User: The target is holo-[acyl-carrier-protein] synthase from Clostridium.

Target sequence: MINFTNEIEYKNKIYLGIDTETVSRIQKLNNDLGEHFLRYIYTNKELEIYKENKTSIGYLACIFSMKESISKLLGTGIVGIKWTHISIEYDKNKSETINLYQSGLNRFKDIGGKKIYSSFSFFGEEVITIAISE

Starting minibinder: MVIEISIGNLRVVLGDRGVLREDPKTPEEKKIVKEFIEELRKIVEAFAKALEKGINDPEVKKFIKELVRLVRETKRKLREVQ

Predicted complex (target, then binder):
């Protein structure tokens, strides 16, 4: 076990979540559970974009991982927050938009959150997502 | 400051009390995790200082890209020794 202490003082609180995921794992979940998996994790809007645009499983994996990163940023993990209370919209020419609803929004307010910055990157079949709040 | 990170099977939690939970088993894995935590701290410290001075969107994206690179490299190193 490695232990250390964070002794850095900041004028503003910073919350950070990082997650990695593989496209193949998301593909397997989708194959095994189908619509149940999709409805549990993704909002109707996210699924509409997936189905209408014939986007890849990579899109689903990115959203899945980003919701994990945001739940870590909120300090709860996914317990007490529904996956669909986090909505992610990717724009072709700009950064993603993150919307929080209900318990997700309440948690963000509880931590004093002001703005969420996020990014993702693919490396082969892996996606890495990061969410930072000030 | 609260940070929670998952990289593969590795789970790292950093908080006000400095509690870390992780699963490295070998000296090689422990060294890689220690290096990761040291680099992560440096990037977060630089980001925090930039926030105090006023930061713009391109600067935020730069710090995020550094974090992404660090996570990717750490995962690669862990896979090489496992």

All structures and binding changes here are computed predictions, unconfirmed by measurement.

The first variant is K30L+I37V+E45F. Binder Lys30 has no lasting contact, while Ile37 and Glu45 rest on target Phe4 and Ile8, respectively. Is this likely to harm binding?

Reply: Yes, it is predicted to be harmful. The variant cannot be placed reliably on the target, so contacts cannot explain the loss. The starting design remains the current lead.

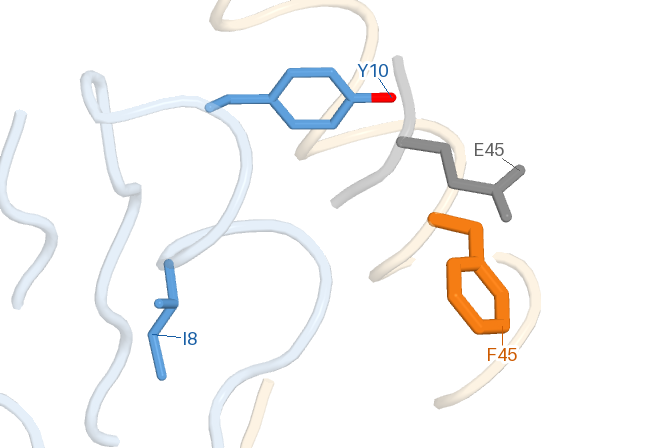
E45F beside target Ile8 and Tyr10, with the old side chain gray, the new one orange and target residues blue. Here and below, any dashes link polar atoms that lie close in one sampled model; the text follows the consensus of the predictions, so the two can differ.

User: Binder Val2, in the first strand, grazes target Ile14, Tyr15 and Leu16. Which way does V2R shift affinity?

Reply: Upward; predicted affinity rises. Arg2 forms backbone hydrogen bonds with target Ile14 and Leu16, lies against Tyr15 and hydrogen-bonds to the Lys72 backbone. The binder shifts, and its Ser6 pairs with the backbone of target Thr20. Better strand pairing may explain the gain. V2R is kept.

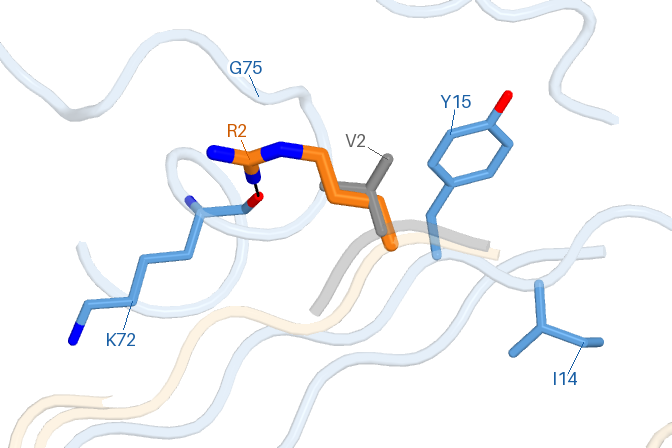
V2R with target Ile14, Tyr15, Lys72 and Gly75.

User: Binder Ile5 touches target Ile18, and Glu52 touches target Lys11. Claim: I5A+E52K and the current lead bind about equally. True or false?

Reply: False; the variant is predicted to bind better. Ala5 still reaches target Ile18, Lys52 has no stable partner, and binder Phe47 gains target Tyr117. A smaller side chain might let the strand settle closer, but neither change is isolated. Both carry forward.

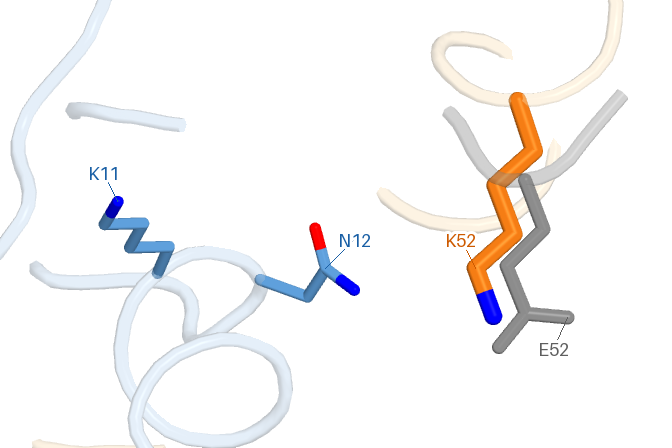
E52K with target Lys11 and Asn12.

User: The backbone of binder Gly8, in a loop, hydrogen-bonds to target Thr20. Is binding lost with G8S?

Reply: Yes, predicted binding declines. Ser8 only brushes Thr20, the binder shifts, and its Phe47 leaves target Tyr117. Glycine may allow a backbone shape that serine disfavors. Gly8 stays.

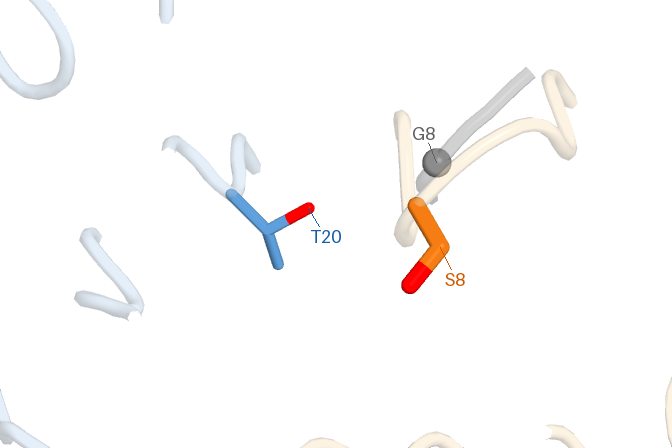
G8S with target Thr20.

User: Binder Arg69, in the second helix, makes no consistent target contact. Is R69E likely to be harmful?

Reply: No, it is predicted to be neutral. Glu69 also lacks a partner, which probably explains why reversing the charge matters little. The current lead stands.

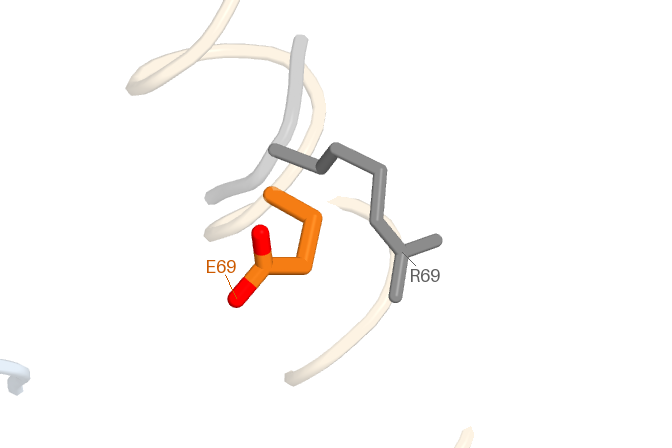
R69E, with no target residue near enough to draw.

User: Binder Ala48 touches target Ile14, Leu67 touches target Ile130, and Arg72 lies on target Phe123 and Ile128. Predict how A48V+L67F+R72Y shifts affinity.

Reply: Downward; predicted affinity drops sharply. All three retain their partners, and Phe67 adds target Leu16 and Ile132, but binder Val44 and Phe47 lose target Ile14 and Tyr117, respectively. The added bulk may disturb how the helices sit together, though no single change can be blamed. None is kept.

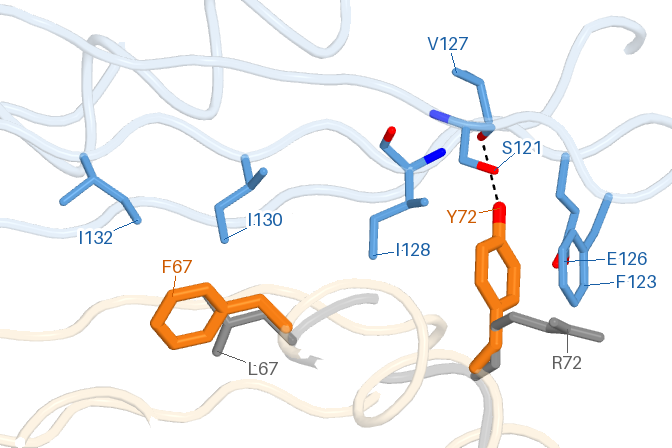
R72Y and L67F with target Phe123, Ile128, Ile130, Ile132 and neighbors.

User: Binder Arg69 has no partner, Val71 meets target Ile18 and Ile128, and Arg72 meets target Phe123 and Ile128. True or false: R69E+V71T+R72H binds about as well as the current lead?

Reply: False; modelled binding improves, and this becomes the current lead. Thr71 and His72 keep the same partners, Glu69 has none, and binder Lys75 gains target Thr20. Since R69E alone looks neutral, the benefit probably involves the other changes, perhaps through a better fit around target Ile128.

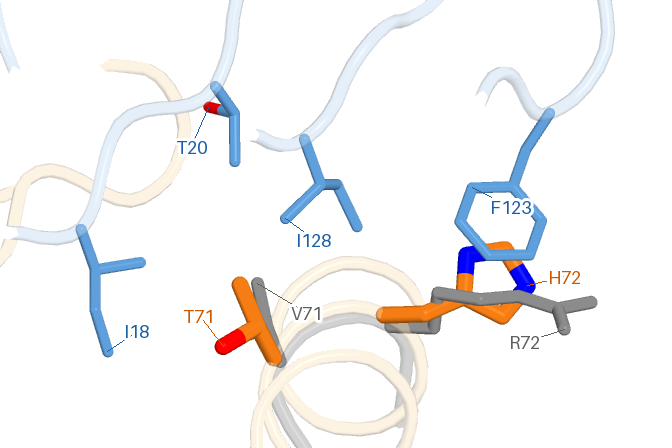
V71T and R72H with target Ile18, Thr20, Phe123 and Ile128.

User: Binder Met1 grazes target Ile14, and His72 touches target Phe123 and Ile128. Binder Glu4 pairs with the backbone of target Leu16 and Ile18 and touches Lys72. Is binding lost with M1D+E4D+H72F?

Reply: Yes, predicted binding falls steeply, and no dependable bound arrangement emerges. Aspartate generally suits strands poorly, so E4D might weaken the pairing, but the cause is unresolved. The variant is dropped.

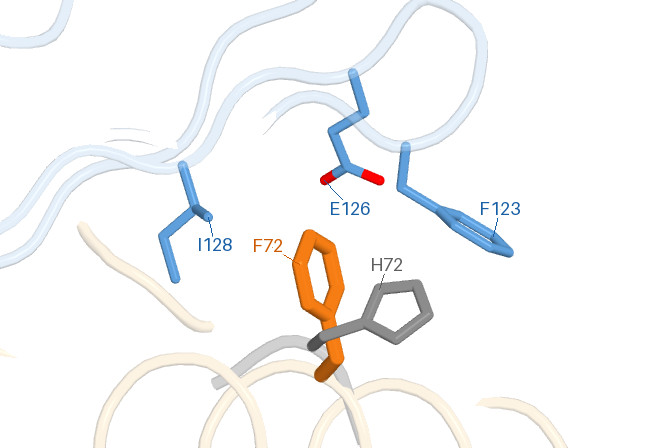
H72F with target Phe123, Glu126 and Ile128.

User: Binder Glu4 has those same contacts, and Val68 sits against target Phe123 and Ile130. Is E4Y+V68N likely to be harmful?

Reply: Yes, the predicted harm is large. Tyr4 preserves the strand contacts, but Asn68 loses target Phe123, and binder Phe47 and Lys75 lose target Ile14 and Thr20, respectively. A polar amide on a hydrophobic patch is a plausible cost, although Tyr4 may contribute. Neither change stays.

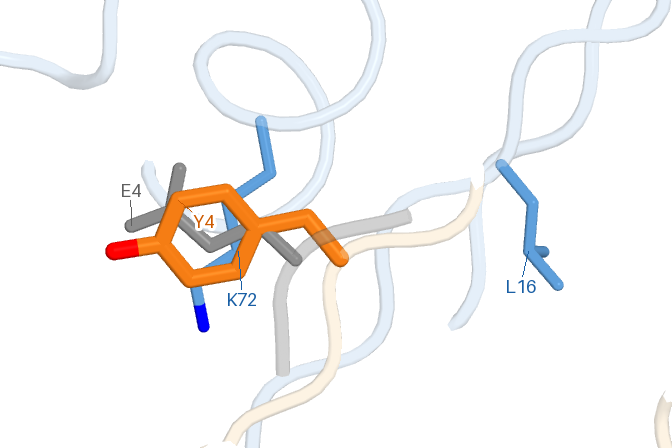
E4Y with target Leu16 and Lys72.

User: Binder Ile55, in a loop, skims target Tyr117. Which way does I55S move affinity?

Reply: Neither way; predicted affinity is about unchanged. Ser55 has no lasting contact, and gains elsewhere, including a salt bridge from binder Asp57 to target Lys115, bring no clear benefit. The position seems peripheral, and Ile55 stays.

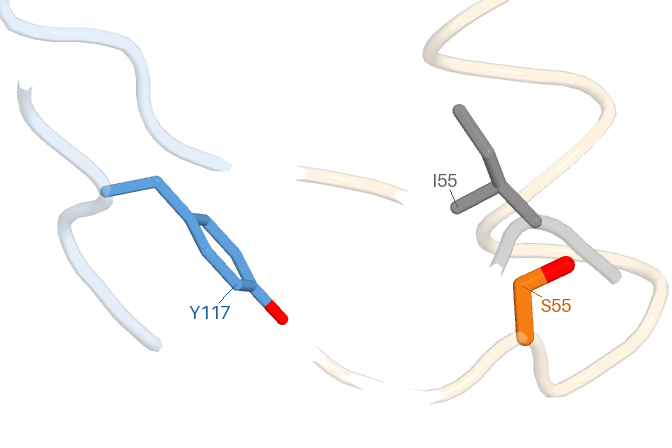
I55S with target Tyr117.

User: Binder Ile64, in the second helix, lies along target Tyr117, Ser118 and Ser119. Claim: I64L and the current lead bind about equally. True or false?

Reply: False; the variant is expected to bind better. Leu64 keeps those partners and adds target Ile130, although binder Phe47 loses target Ile14. Leucine branches farther from the backbone, which may suit both the helix and this surface. I64L is kept.

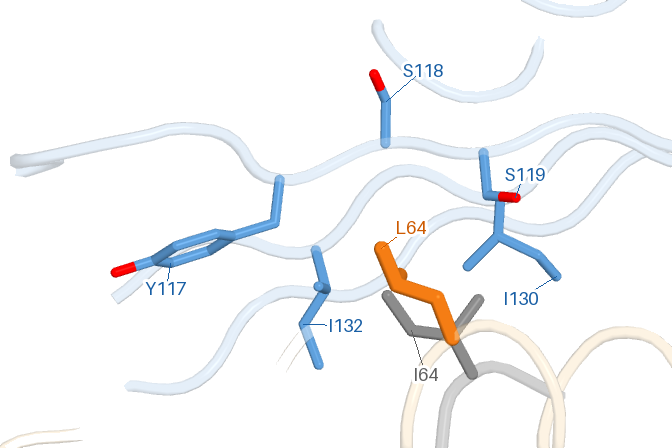
I64L with target Tyr117, Ser118, Ser119, Ile130 and Ile132.

User: Binder Lys52, in the first helix, has no regular partner. Is binding lost with K52Q?

Reply: No, predicted binding is preserved. Gln52 just brushes target Glu9 and Tyr10, probably too lightly to matter. The current lead is unchanged.

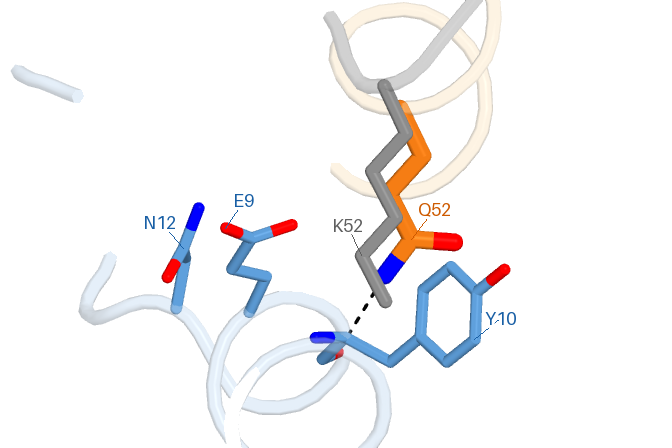
K52Q with target Glu9, Tyr10 and Asn12.

User: Binder Val68 contacts target Phe123 and Ile130. Is V68I likely to be harmful?

Reply: No, the prediction is neutral. Ile68 also reaches target Ser119, Phe120, Ser121 and Ile128, without clear benefit. Valine may already cover the patch adequately, and it stays.

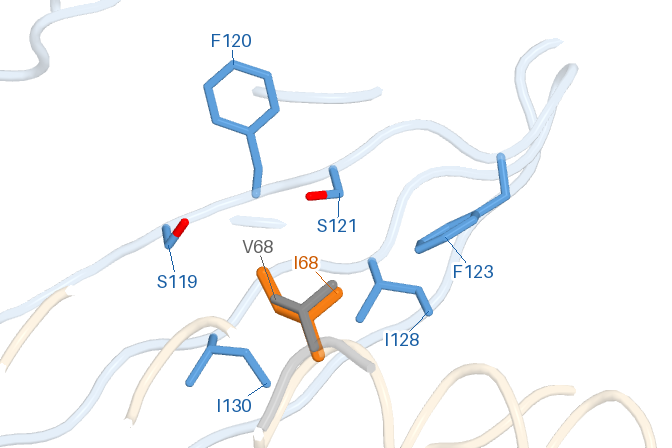
V68I with target Ser119, Phe120, Ser121, Phe123, Ile128 and Ile130.

User: Binder Val60 touches target Tyr117, Leu64 covers target Tyr117 to Ser119 and Ile130, and Arg79 forms a salt bridge with target Glu126. Predict the direction for V60P+L64K+R79L.

Reply: Downward; computed affinity drops greatly. Pro60 and Lys64 keep their partners, and Lys64 hydrogen-bonds to the backbone of target Ser118, but Leu79 loses the salt bridge. That loss, helix strain from proline and partial burial of lysine's charge could each contribute. The variant is set aside.

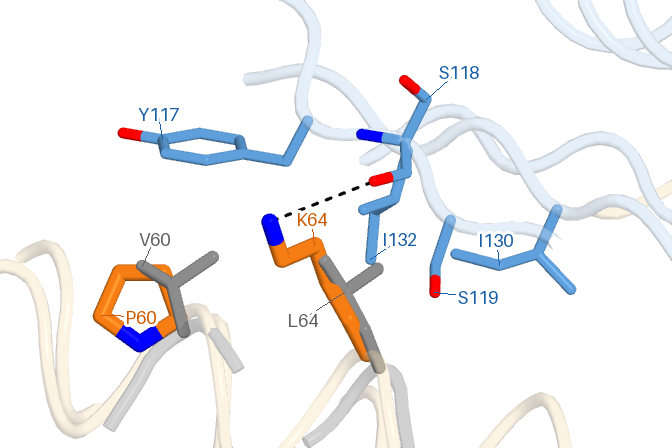
L64K and V60P with target Tyr117, Ser118, Ser119, Ile130 and Ile132.

User: Binder Lys52 lacks a partner, Val68 touches target Phe123 and Ile130, and Lys75 touches target Thr20 and salt-bridges to Glu126. True or false: K52Q+V68I+K75R roughly matches the current lead?

Reply: False; it is predicted to bind better, and all three changes are kept. Gln52 has no stable contact, Ile68 adds target Ser119 to Ser121, Arg75 keeps the salt bridge but leaves Thr20, and binder Phe47 regains target Ile14. K52Q and V68I each look neutral alone, pointing to K75R or the combination. Arginine's broad charged group may engage the glutamate better.

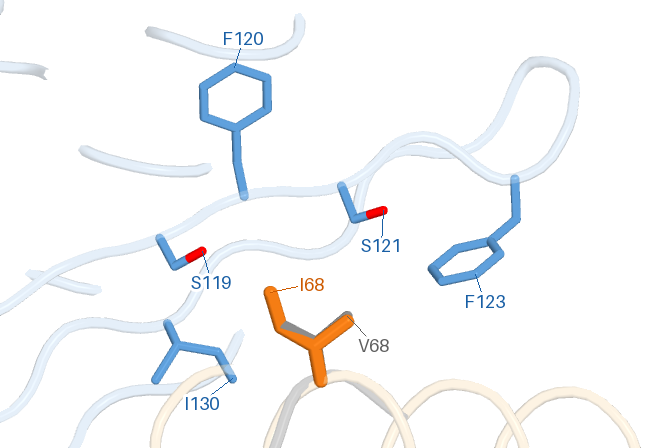
V68I with target Ser119, Phe120, Ser121, Phe123 and Ile130.

User: Binder Leu51 touches target Glu134, Val60 touches target Tyr117, and Leu67 touches target Leu16 and Ile130. Is binding lost with L51I+V60I+L67M?

Reply: No, modelled binding holds about level. Those contacts persist, and Ile51 adds target Tyr117. These sites seem to tolerate similar hydrophobic side chains. The current lead stands.

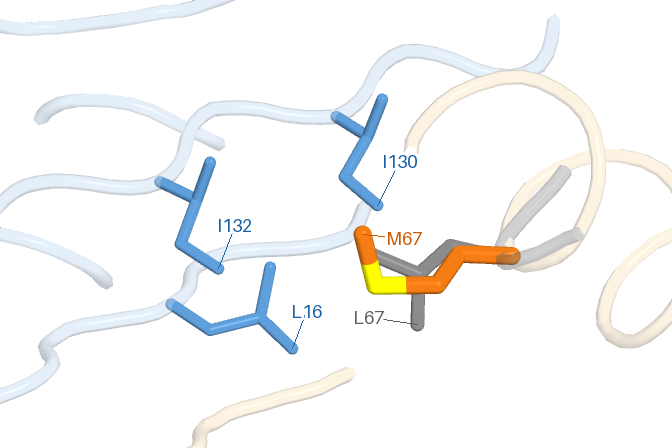
L67M with target Leu16, Ile130 and Ile132.

User: Which design is best overall?

Reply: The one carrying V2R+I5A+E52Q+I64L+V68I+R69E+V71T+R72H+K75R. It is predicted to bind far better than the start, with a confidently modelled interface.

Final sequence: MRIEASIGNLRVVLGDRGVLREDPKTPEEKKIVKEFIEELRKIVEAFAKALQKGINDPEVKKFLKELIELTHETRRKLREVQ

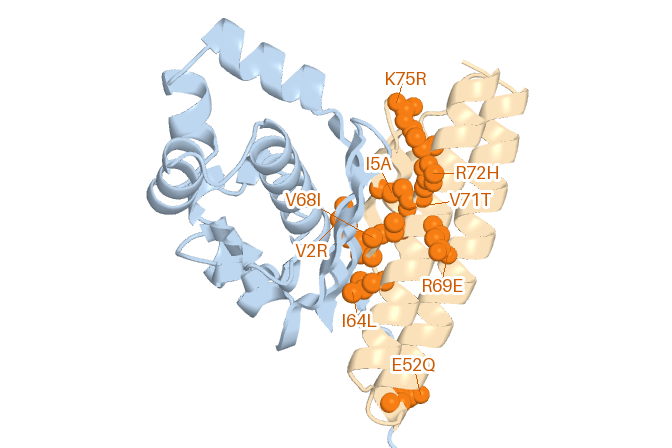
The final complex, with the target pale blue, the binder pale orange and side chains that differ from the start as orange spheres.

User: What does this target want from a binder?

Reply: The predictions favor a binder strand whose positions 2, 4 and 6 pair with the target backbone from Ile14 to Thr20, with arginine at 2 and glycine at 8. Alanine suffices at 5.

They also favor hydrophobic cover for the target's sheet: binder Phe47 against target Ile14, Tyr117 and Ile132, leucine at 64, and medium-sized nonpolar side chains at 60, 67 and 68. Binder Thr71 and His72 fit beside target Ile128, while positive side chains at 75 and 79 pair with target Glu126.

They argue against serine at binder position 8. Less certainly, because these changes come in groups, they disfavor aspartate in the pairing strand, aromatic bulk at 67, tyrosine or phenylalanine at 72, polar residues at 64 or 68, proline at 60 and losing the charge at 79.